# Designing a minibinder against an SIS domain-containing protein

The target is an SIS domain-containing protein from Gammaproteobacteria.

Target sequence: MEQRVIELFNQSIEAKMSAGEALVYPIVGSASLMVEALLSDCRIFTCGNGLSATLASTLSYLLLNQYRIERPGFAAFCLSSDTVVETGLSQQANFTEIYSRQLRALSRSGDILVLFSANSNASNLVQATQTAHDREMTVIAFTGPGDNNISALLTGEDVEVRVDTPDAYRIQEIQLLSVFTLCELIELHLFGG

Starting binder sequence: GRFSKESVEKFFKRLEKRLKEIKENPKENFAEEGLDDDEDDDNPQHQKMRRIGKKKHPNMTMEEMIERVEKFSENMREPMLAE

Computed backbone of the complex, before any changes:
């Protein structure tokens, strides 16, 4: 059992070392887009299914509250954190529309959608991406390996942060580290180091 | 929650310092450092991001960016003081 623990920690280290250089530019670009949106009084919306909802909620919380600098909150909304909304929309409409319906009600031109997926084929994330574009939002998509329906929808103004490793749990570890990195970069941009 | 007097003072000093840094060197602080000129980098995501980065900045002048930072800084003062 001890050897299995060691193996898993080594796999995590290797995945982060392999991903680190590839993700620098997409993460920096994502932070720059988010800073420009915040400077323009725009909103950040986050979403993700299952365990990816925790990443969306973590990002929105750290923006709404603070990361390392005591500050007023930023306008950030997690679309994946309200059980009444999710179950009500699933029952009344369908599961595919649970994020797009919220975006149509809440979002404005210039807002950002940040989505998280370890496998990028969920219909509700595809529809959220389409709706974000319909509402003149920019999309930052945290994705896993391989081609997917979300990546196919992204435009030149969008950012894909693709974690190219096969294990979904290693992907989510790297995406969580990326969330903390984004929060730090945003605060450095706006408030200095 | 309410911010302490010390936190408010630290925050305003930080804002003042940051605004000064941005006004003195807007290019270094806001957009273009490093993303545009790594010709040795064959990583496909880096190449894609260099193309995307070029598009992210063409619609806003440095003067517009400075104005938005000034407005943002002023907008942060009221929430910091009112609580």
């Amino acid at each position: 059992m001890e050897q299995r623990v060691i193996e898993l920690f080594n796999q995590s280290i290797e995945a982060k070392m392999s991903a680190g250089e590839a993700l620098v530019y997409p993460i920096v670009g994502s932070a720059s887009l988010m800073v420009e949106a915040l400077l323009s009084d725009c909103r950040i919306f986050t979403c993700g299914n299952g365990l990816s909802a925790t990443l969306a909620s973590t990002l929105s919380y750290l923006l709404l509250n603070q990361y390392r600098i005591e500050r007023p909150g930023f306008a950030a909304f997690c679309l994946s954190s309200d059980t009444v909304v999710e179950t009500g929309l699933s029952q009344q409409a369908n599961f595919t529309e649970i994020y797009s319906r919220q975006l149509r009600a809440l979002s404005r031109s210039g807002d950002i959608l940040v989505l998280f997926s370890a496998n990028s084929n969920a219909s509700n994330l595809v529809q959220a991406t389409q709706t974000a574009h319909d509402r003149e939002m920019t999309v930052i998509a945290f994705t896993g390996p391989g081609d997917n329906n979300i990546s196919a929808l992204l435009t030149g103004e969008d950012v894909e942060v693709r974690v190219d490793t096969p294990d979904a749990y290693r992907i989510q570890e790297i995406q969580l580290l990326s969330v903390f990195t984004l929060c730090e970069l945003i605060e450095l941009h706006l408030f200095g180091g | 929650g309410r911010f302490s007097k010390e936190s408010v003072e630290k925050f305003f000093k930080r804002l003042e310092k940051r605004l000064k840094e941005i006004k003195e060197n807007p290019k270094e602080n806001f957009a273009e450092e490093g993303l545009d000129d790594d010709e040795d980098d064959d990583n496909p995501q880096h190449q894609k991001m260099r193309r995307i980065g070029k598009k992210k900045h063409p619609n806003m002048t440095m003067e517009e960016m400075i104005e938005r930072v000034e407005k943002f800084s002023e907008n942060m003062r009221e929430p910091m003081l009112a609580e």

All structures and binding outcomes here are computed predictions, not measurements.

## Helix 1 and the surrounding interface

Would the Arg14Gln, His46Tyr variant be a stronger or a weaker candidate than the starting design? In binder helix 1, Arg14 rests against target Ile69 and Phe191 and hydrogen-bonds to the Gly192 backbone, while His46 in helix 3 only grazes target Ala22.

Weaker, the prediction suggests, and neither mutation is kept. The variant cannot be placed reliably on the target. Glutamine may be too short to replace arginine's contacts, though the tyrosine could also contribute.

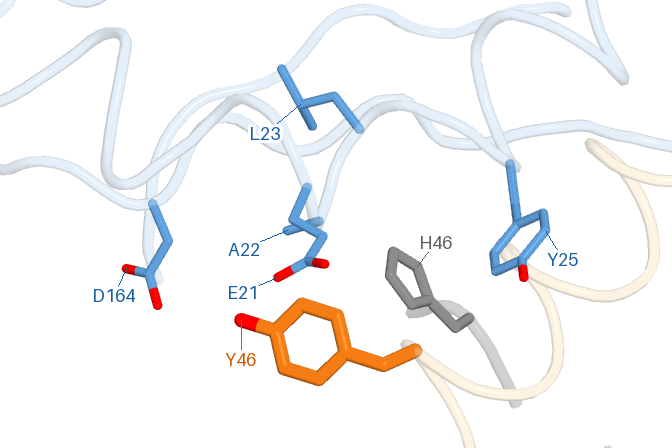
His46Tyr is overlaid on the earlier pose near target Ala22 and Tyr25, with the old side chain gray, the new one orange and target residues blue. Throughout, dashed lines are the polar contacts of just the one model drawn; the text counts only contacts that most of the models share.

What is the net effect of Ile22Leu? Binder Ile22, in helix 1, makes only glancing contact with target His189.

A net loss in binding is predicted, so isoleucine stays. No dependable arrangement of the complex emerges, and so marginal a contact does not explain the loss.

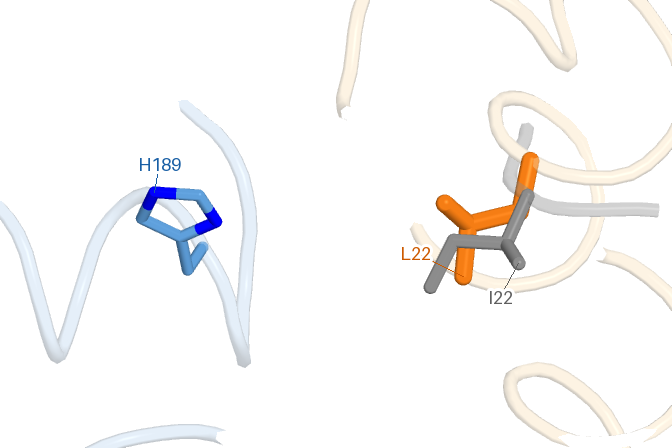
Ile22Leu is shown beside target His189.

How is binding affected by Lys48Arg with Met80Phe? Binder Lys48 in helix 3 has no lasting target partner, and Met80 in helix 4 lies against target Pro72.

Predicted binding is impaired, and the pair is dropped. The new contacts are uncertain. A rigid ring may fit beside the proline less easily than flexible methionine, but its effect is not separated from that of Lys48Arg.

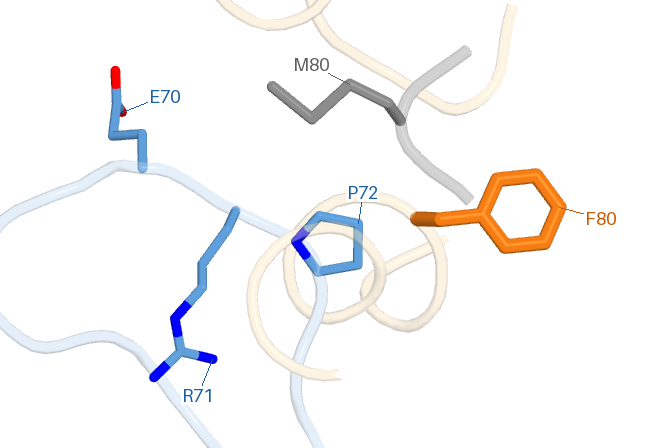
Met80Phe is overlaid on the earlier pose near target Glu70, Arg71 and Pro72.

Following Phe3Asp and His57Asn, how does the binder compare with the best design so far? Both positions are in binder loops: Phe3 leans on target Arg71, and His57 hydrogen-bonds to target Glu36.

It is predicted to bind worse and is set aside. Its position on the target is unresolved. Aspartate lacks a broad face to lay along arginine, and asparagine may not reproduce histidine's hydrogen bond; either could matter.

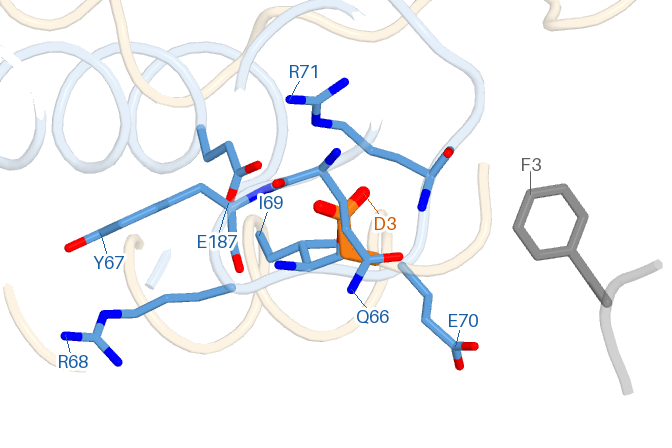
Phe3Asp is overlaid on the earlier pose near target Ile69, Glu70 and Arg71.

Would Leu15Ala with Phe30Asp make a stronger or a weaker candidate? Binder Leu15 in helix 1 touches target Phe191, and Phe30 in helix 2 covers target Val35 and Leu39.

Weaker, by prediction, so both original residues remain. The model finds no convincing placement. Shrinking one nonpolar side chain and putting a charge in place of another probably leaves these oily target surfaces poorly covered.

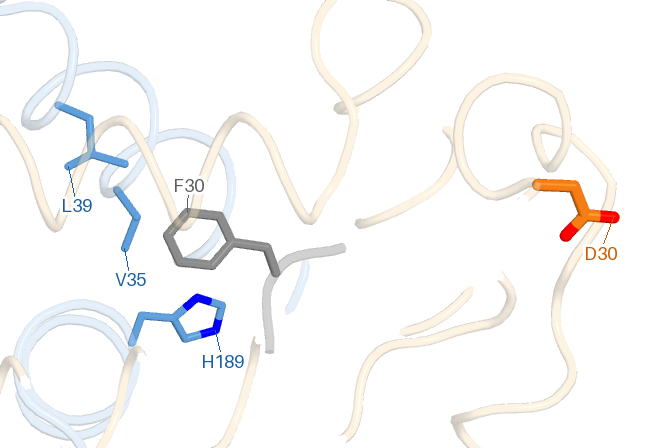
Phe30Asp is overlaid on the earlier pose near target Val35, Leu39 and His189.

What is the net effect of Lys56Ser with Met80Ile? Binder Lys56 in helix 3 lies over target Gly29, and binder Met80 meets target Pro72.

The computed result is a net loss, leaving the starting design as the best so far. The variant's contacts cannot be trusted, but both replacements have less reach and may fall short of their partners.

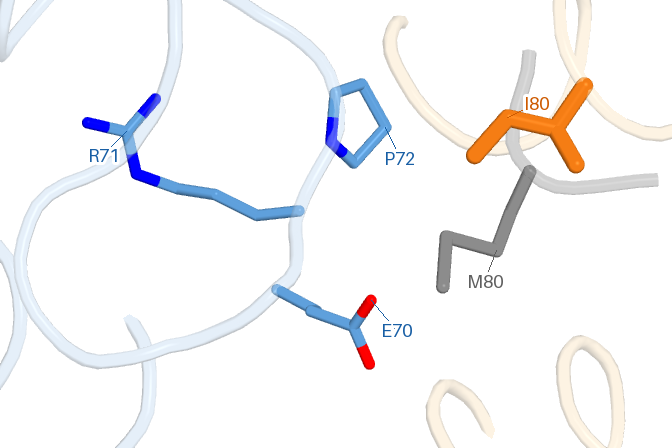
Met80Ile is overlaid on the earlier pose near target Glu70, Arg71 and Pro72.

## Around target Asp41, Tyr25 and Ser32

What is the binding outcome of Met60Asn with Asn75Arg? Binder Met60 sits in a loop without a regular target contact, and Asn75 in helix 4 just brushes target Asp41.

Predicted binding improves, and both mutations are carried forward. Arg75 lies against target Asp41, forms a salt bridge with it and hydrogen-bonds to the backbone of Leu38 and Leu39. Asn60 stays unengaged. The binder also shifts: its Glu33 hydrogen-bonds to target His189, its Gln45 meets target Tyr25 and its Ile52 meets target Leu33, while its Arg68 loses a hydrogen bond to target Ser40. Arginine's reach and charge offer a plausible explanation, though the mutations are not tested apart.

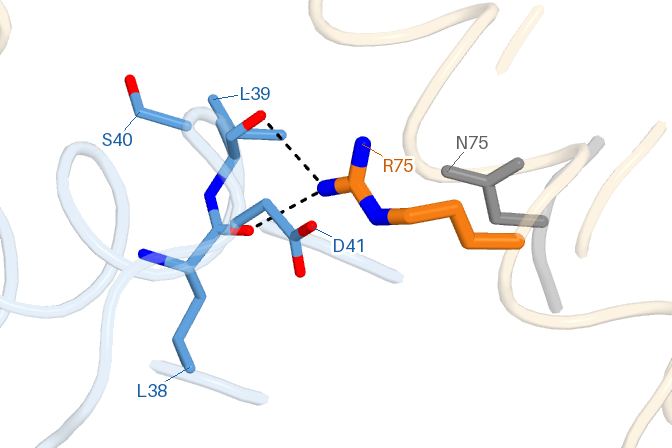
Asn75Arg is shown with target Leu38, Leu39, Ser40 and Asp41.

Following Gln45Trp, how does the binder compare with the best design so far? Gln45, in binder helix 3, rests on target Tyr25.

It is predicted to bind better, and Trp45 is kept. The tryptophan spans target Tyr25, Pro26 and Val159. Elsewhere, binder Arg2 gains a hydrogen bond to target Asn65, and binder Glu32 reaches target Val28. The gain belongs to this single mutation, probably because the large ring covers a nonpolar patch that glutamine only partly reaches.

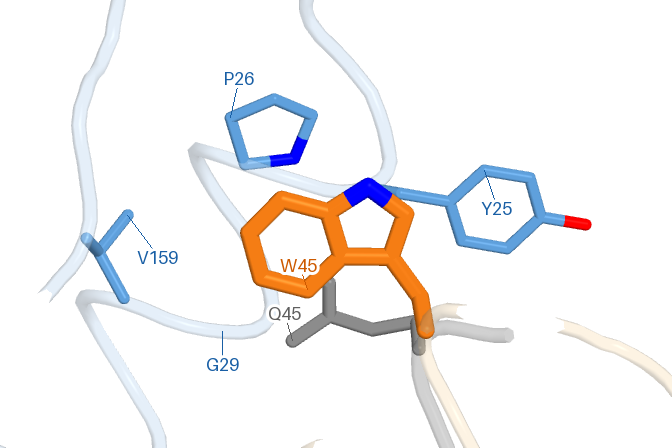
Gln45Trp is shown with target Tyr25, Pro26, Gly29 and Val159.

Would Leu15Met with Glu33Leu make a stronger or a weaker candidate? Binder Leu15 touches target Phe191, while Glu33 in helix 2 sits against target Ser32 and His189 and hydrogen-bonds to them.

Neither; it seems equivalent in the prediction and is not adopted. Met15 still meets target Phe191, and Leu33 touches target Ser32, Val35 and His189. Binder Arg2 and Phe30 lose contact with target Asn65 and Leu39, respectively, and binder Arg68 loses a salt bridge to target Glu36. Added nonpolar contact may roughly offset these losses.

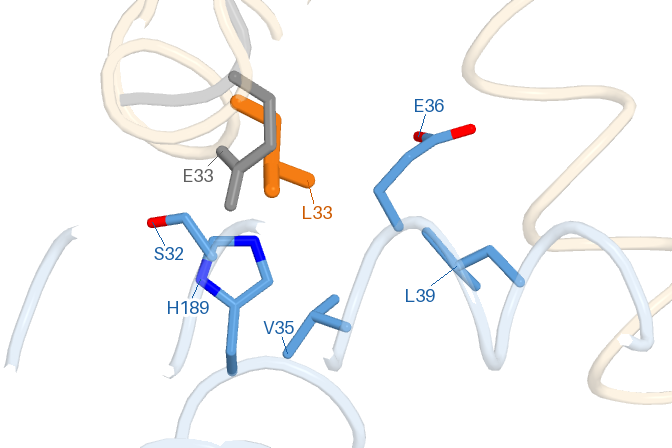
Glu33Leu is shown with target Ser32, Val35 and His189.

## The aromatic contacts and their polar neighbours

What is the net effect of Lys56Val with Phe72Ala? Binder Lys56 now only skims target Glu36 and Thr138. Phe72, in helix 4, nestles among target Leu39, Phe74, Leu190 and Phe191.

A large net loss is predicted, and the variant is discarded. It has no well-defined bound position. Removing the ring from that hydrophobic cluster is the likelier cause, although valine, which is less suited to helices, may add to the damage.

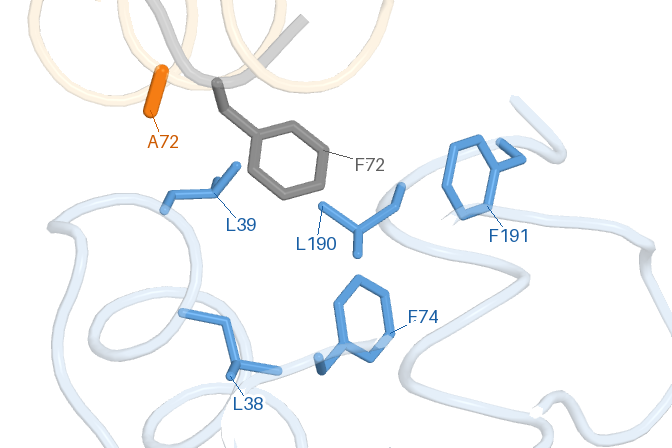
Phe72Ala is shown with target Leu39, Phe74, Leu190 and Phe191.

How is binding affected by Arg2Lys with Arg75Lys? The binder's loop residue Arg2 hydrogen-bonds to target Asn65, and its Arg75 engages target Asp41 and the backbone of Leu38 and Leu39.

Predicted binding is severely impaired, so both arginines stay. Lys75 keeps the salt bridge but not the backbone hydrogen bonds, Lys2 has no stable partner, and binder Glu32 leaves target Val28. Positive charge alone appears insufficient: arginine's branched, hydrogen-bonding tip probably matters at one or both positions.

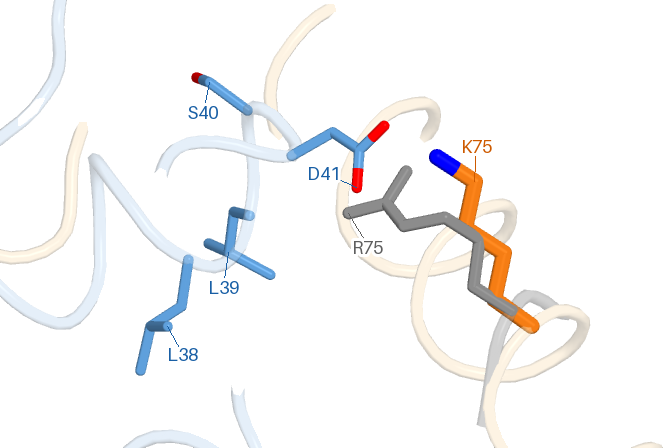
Arg75Lys is shown with target Leu38, Leu39, Ser40 and Asp41.

Following Trp45Met and Met80Ile, how does the binder compare with the best design so far? Binder Trp45 covers target Tyr25, Pro26 and Val159, and binder Met80 touches target Arg71 and Pro72.

It is predicted to bind worse and is not kept. Met45 meets target Tyr25 and Gly29, and Ile80 retains only Pro72. Binder Phe3, Glu33 and Lys48 pick up target Pro72, Glu36 and Glu157, respectively, while binder His57 no longer rests against Glu36. Reduced coverage at the mutated positions seems to outweigh those additions.

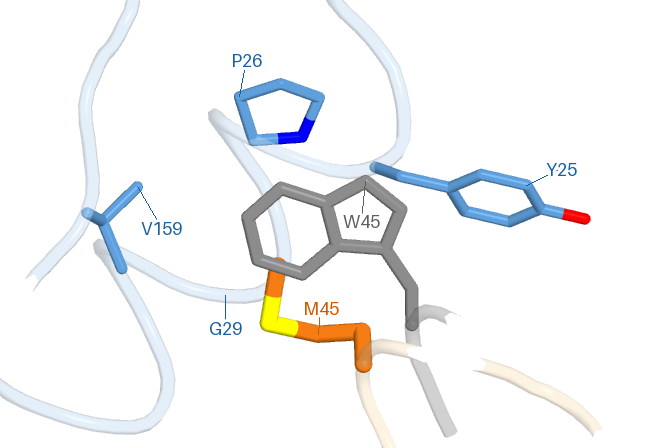
Trp45Met is shown with target Tyr25, Pro26, Gly29 and Val159.

Would Phe11Leu with Val69Glu make a stronger or a weaker candidate? Binder Phe11 in helix 1 fits against target Arg71, Pro72 and Phe191, and Val69 in helix 4 touches target Leu39.

Far weaker, the prediction says, and both mutations are dropped. No reliable complex is obtained. Leucine may underfill the ring's space, and glutamate brings a charge to a nonpolar contact, so either could be responsible.

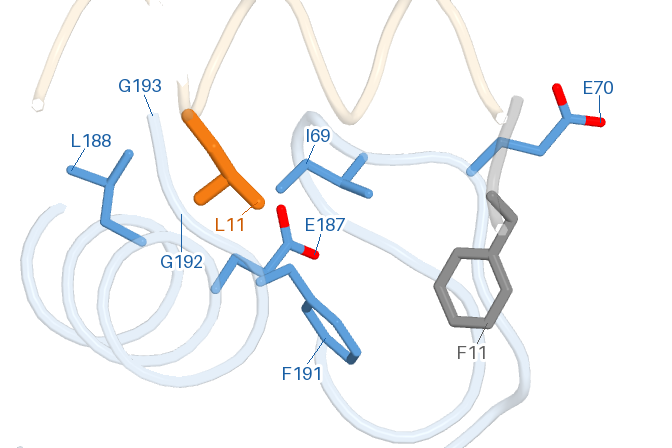
Phe11Leu is overlaid on the earlier pose near target Ile69, Glu70 and Phe191.

What is the net effect of Phe11Lys with His57Arg? Binder Phe11 again starts against target Arg71, Pro72 and Phe191, while binder His57 touches and hydrogen-bonds to target Glu36.

A large net loss is computed, and the best design so far stands. The binding geometry is again uncertain. Both variants lacking Phe11 fare badly, which suggests that its ring matters, but each carries a second mutation, here an arginine that may be too long for histidine's place.

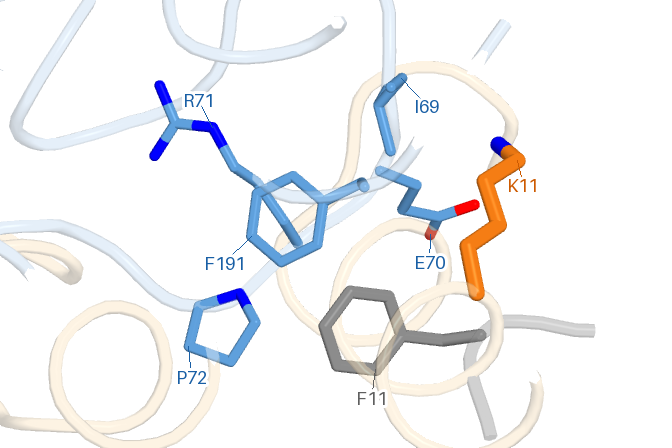
Phe11Lys is overlaid on the earlier pose near target Arg71, Pro72 and Phe191.

## Helix 2 and the contacts near target Glu36, Leu39 and Pro72

What is the binding outcome of Glu32Phe with Glu33Leu? In binder helix 2, Glu32 touches target Val28, and Glu33 hydrogen-bonds to target Ser32 and His189.

Predicted binding improves, and both mutations are carried forward. Phe32 takes over contact with target Ser32 and His189, Leu33 only grazes target Glu36, and binder Arg68 loses its salt bridge to that glutamate. Glu33Leu brought no gain alongside Leu15Met, which points toward the new ring, although Phe32 may depend on the neighbouring leucine.

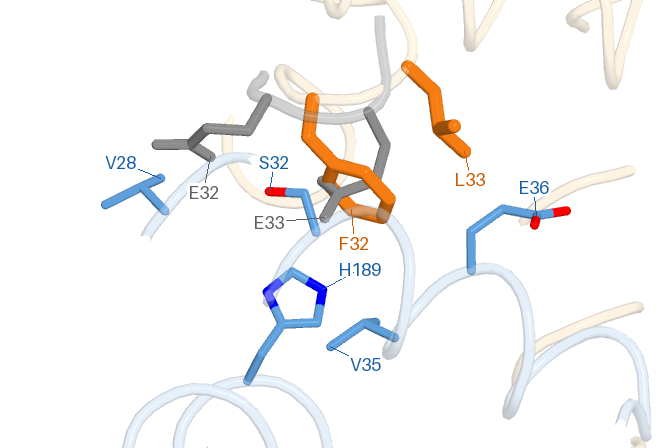
Glu32Phe and Glu33Leu are shown with target Val28, Ser32, Val35, Glu36 and His189.

Following Asn60Met and Arg68Val, how does the binder compare with the best design so far? Binder Asn60 has no persistent target contact from its loop, and Arg68 in helix 4 lies against target Leu39.

It is predicted to bind better, and both mutations are kept. Val68 preserves the Leu39 contact, and the restored Met60 remains unengaged. Binder Phe32 gains target Val35, and binder Asn29 settles against target His189, exchanging a hydrogen bond from its backbone for one from its side chain. A compact nonpolar residue may suit Leu39 better than an arginine without its salt bridge, though an indirect effect of Met60 is possible.

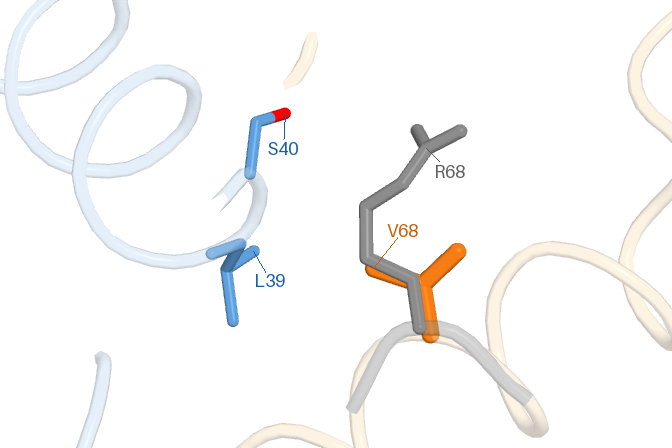
Arg68Val is shown with target Leu39 and Ser40.

Would Pro79Arg make a stronger or a weaker candidate? Pro79, in binder helix 4, sits against target Pro72.

Neither; predicted binding is about the same, so proline stays. Arg79 keeps that contact and adds a hydrogen bond to the backbone of target Gly73. The bond may be worth little more than the bonds to water it replaces.

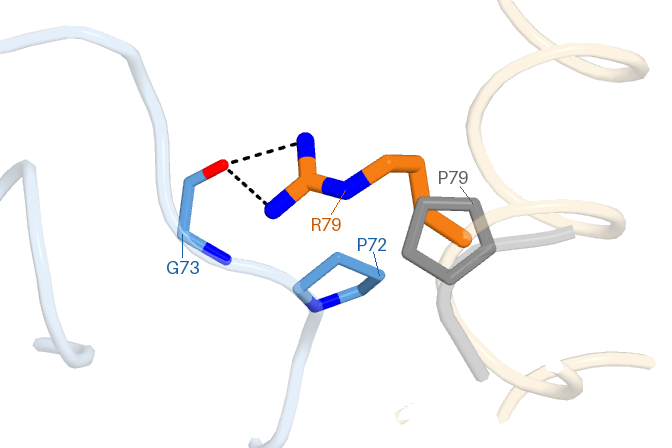
Pro79Arg is shown with target Pro72 and Gly73.

What is the net effect of Asn29Tyr with Lys56Arg? Binder Asn29 in helix 2 touches and hydrogen-bonds to target His189. Binder Lys56 now forms a salt bridge with target Glu36 and a hydrogen bond with Thr138.

Essentially no net effect is predicted, and the pair is not adopted. Tyr29 rests on His189 and bonds to its backbone, Arg56 repeats lysine's interactions, and binder Arg18 gains contact with His189. The replacements appear to do much the same work as the originals.

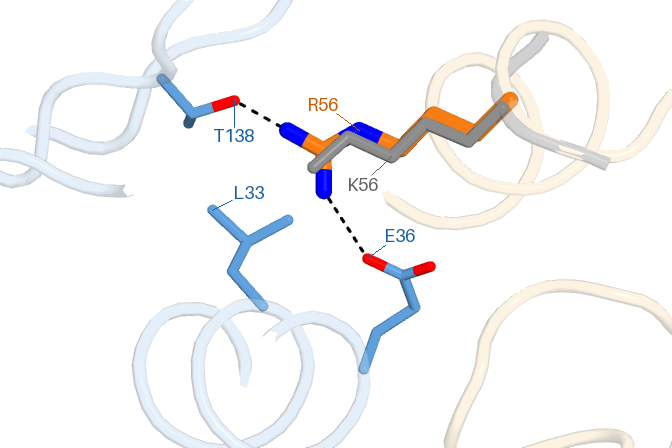
Lys56Arg is shown with target Leu33, Glu36 and Thr138.

## What this target wants from a binder

The best design overall differs from the start by Glu32Phe, Glu33Leu, Gln45Trp, Arg68Val and Asn75Arg. Its predicted binding is far better, and its interface is modelled with confidence.

Final binder sequence: GRFSKESVEKFFKRLEKRLKEIKENPKENFAFLGLDDDEDDDNPWHQKMRRIGKKKHPNMTMEEMIEVVEKFSERMREPMLAE

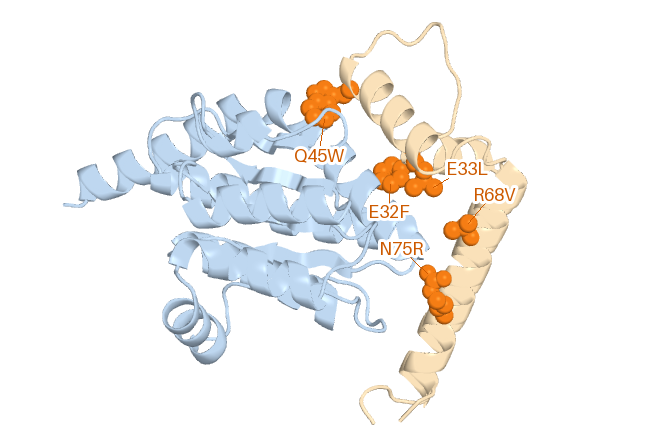
The whole final complex is shown with the target pale blue, the binder pale orange and side chains that differ from the start as orange spheres.

The predictions favor aromatic side chains over the target's nonpolar patches: binder Phe11 against target Pro72 and Phe191, Phe72 among target Leu39, Phe74, Leu190 and Phe191, Trp45 across target Tyr25, Pro26 and Val159, and Phe32 beside target Val35 and His189. Only Trp45 is supported by a mutation made alone. Binder Leu15, Leu33, Val68 and Met80 supply nonpolar contact around these rings.

Among polar contacts, they favor arginine at binder position 75, where it reaches both target Asp41 and the nearby backbone. They also support retaining binder Arg14 by target Gly192, binder His57 by target Glu36, and lysine or arginine at binder position 56.

The predictions disfavor variants that shrink the aromatic anchors, put charges on nonpolar contacts or exchange the hydrogen-bonding arginines for shorter residues. Even a conservative change such as Ile22Leu can weaken modelled binding, and an extra hydrogen bond, as with Pro79Arg, need not strengthen it.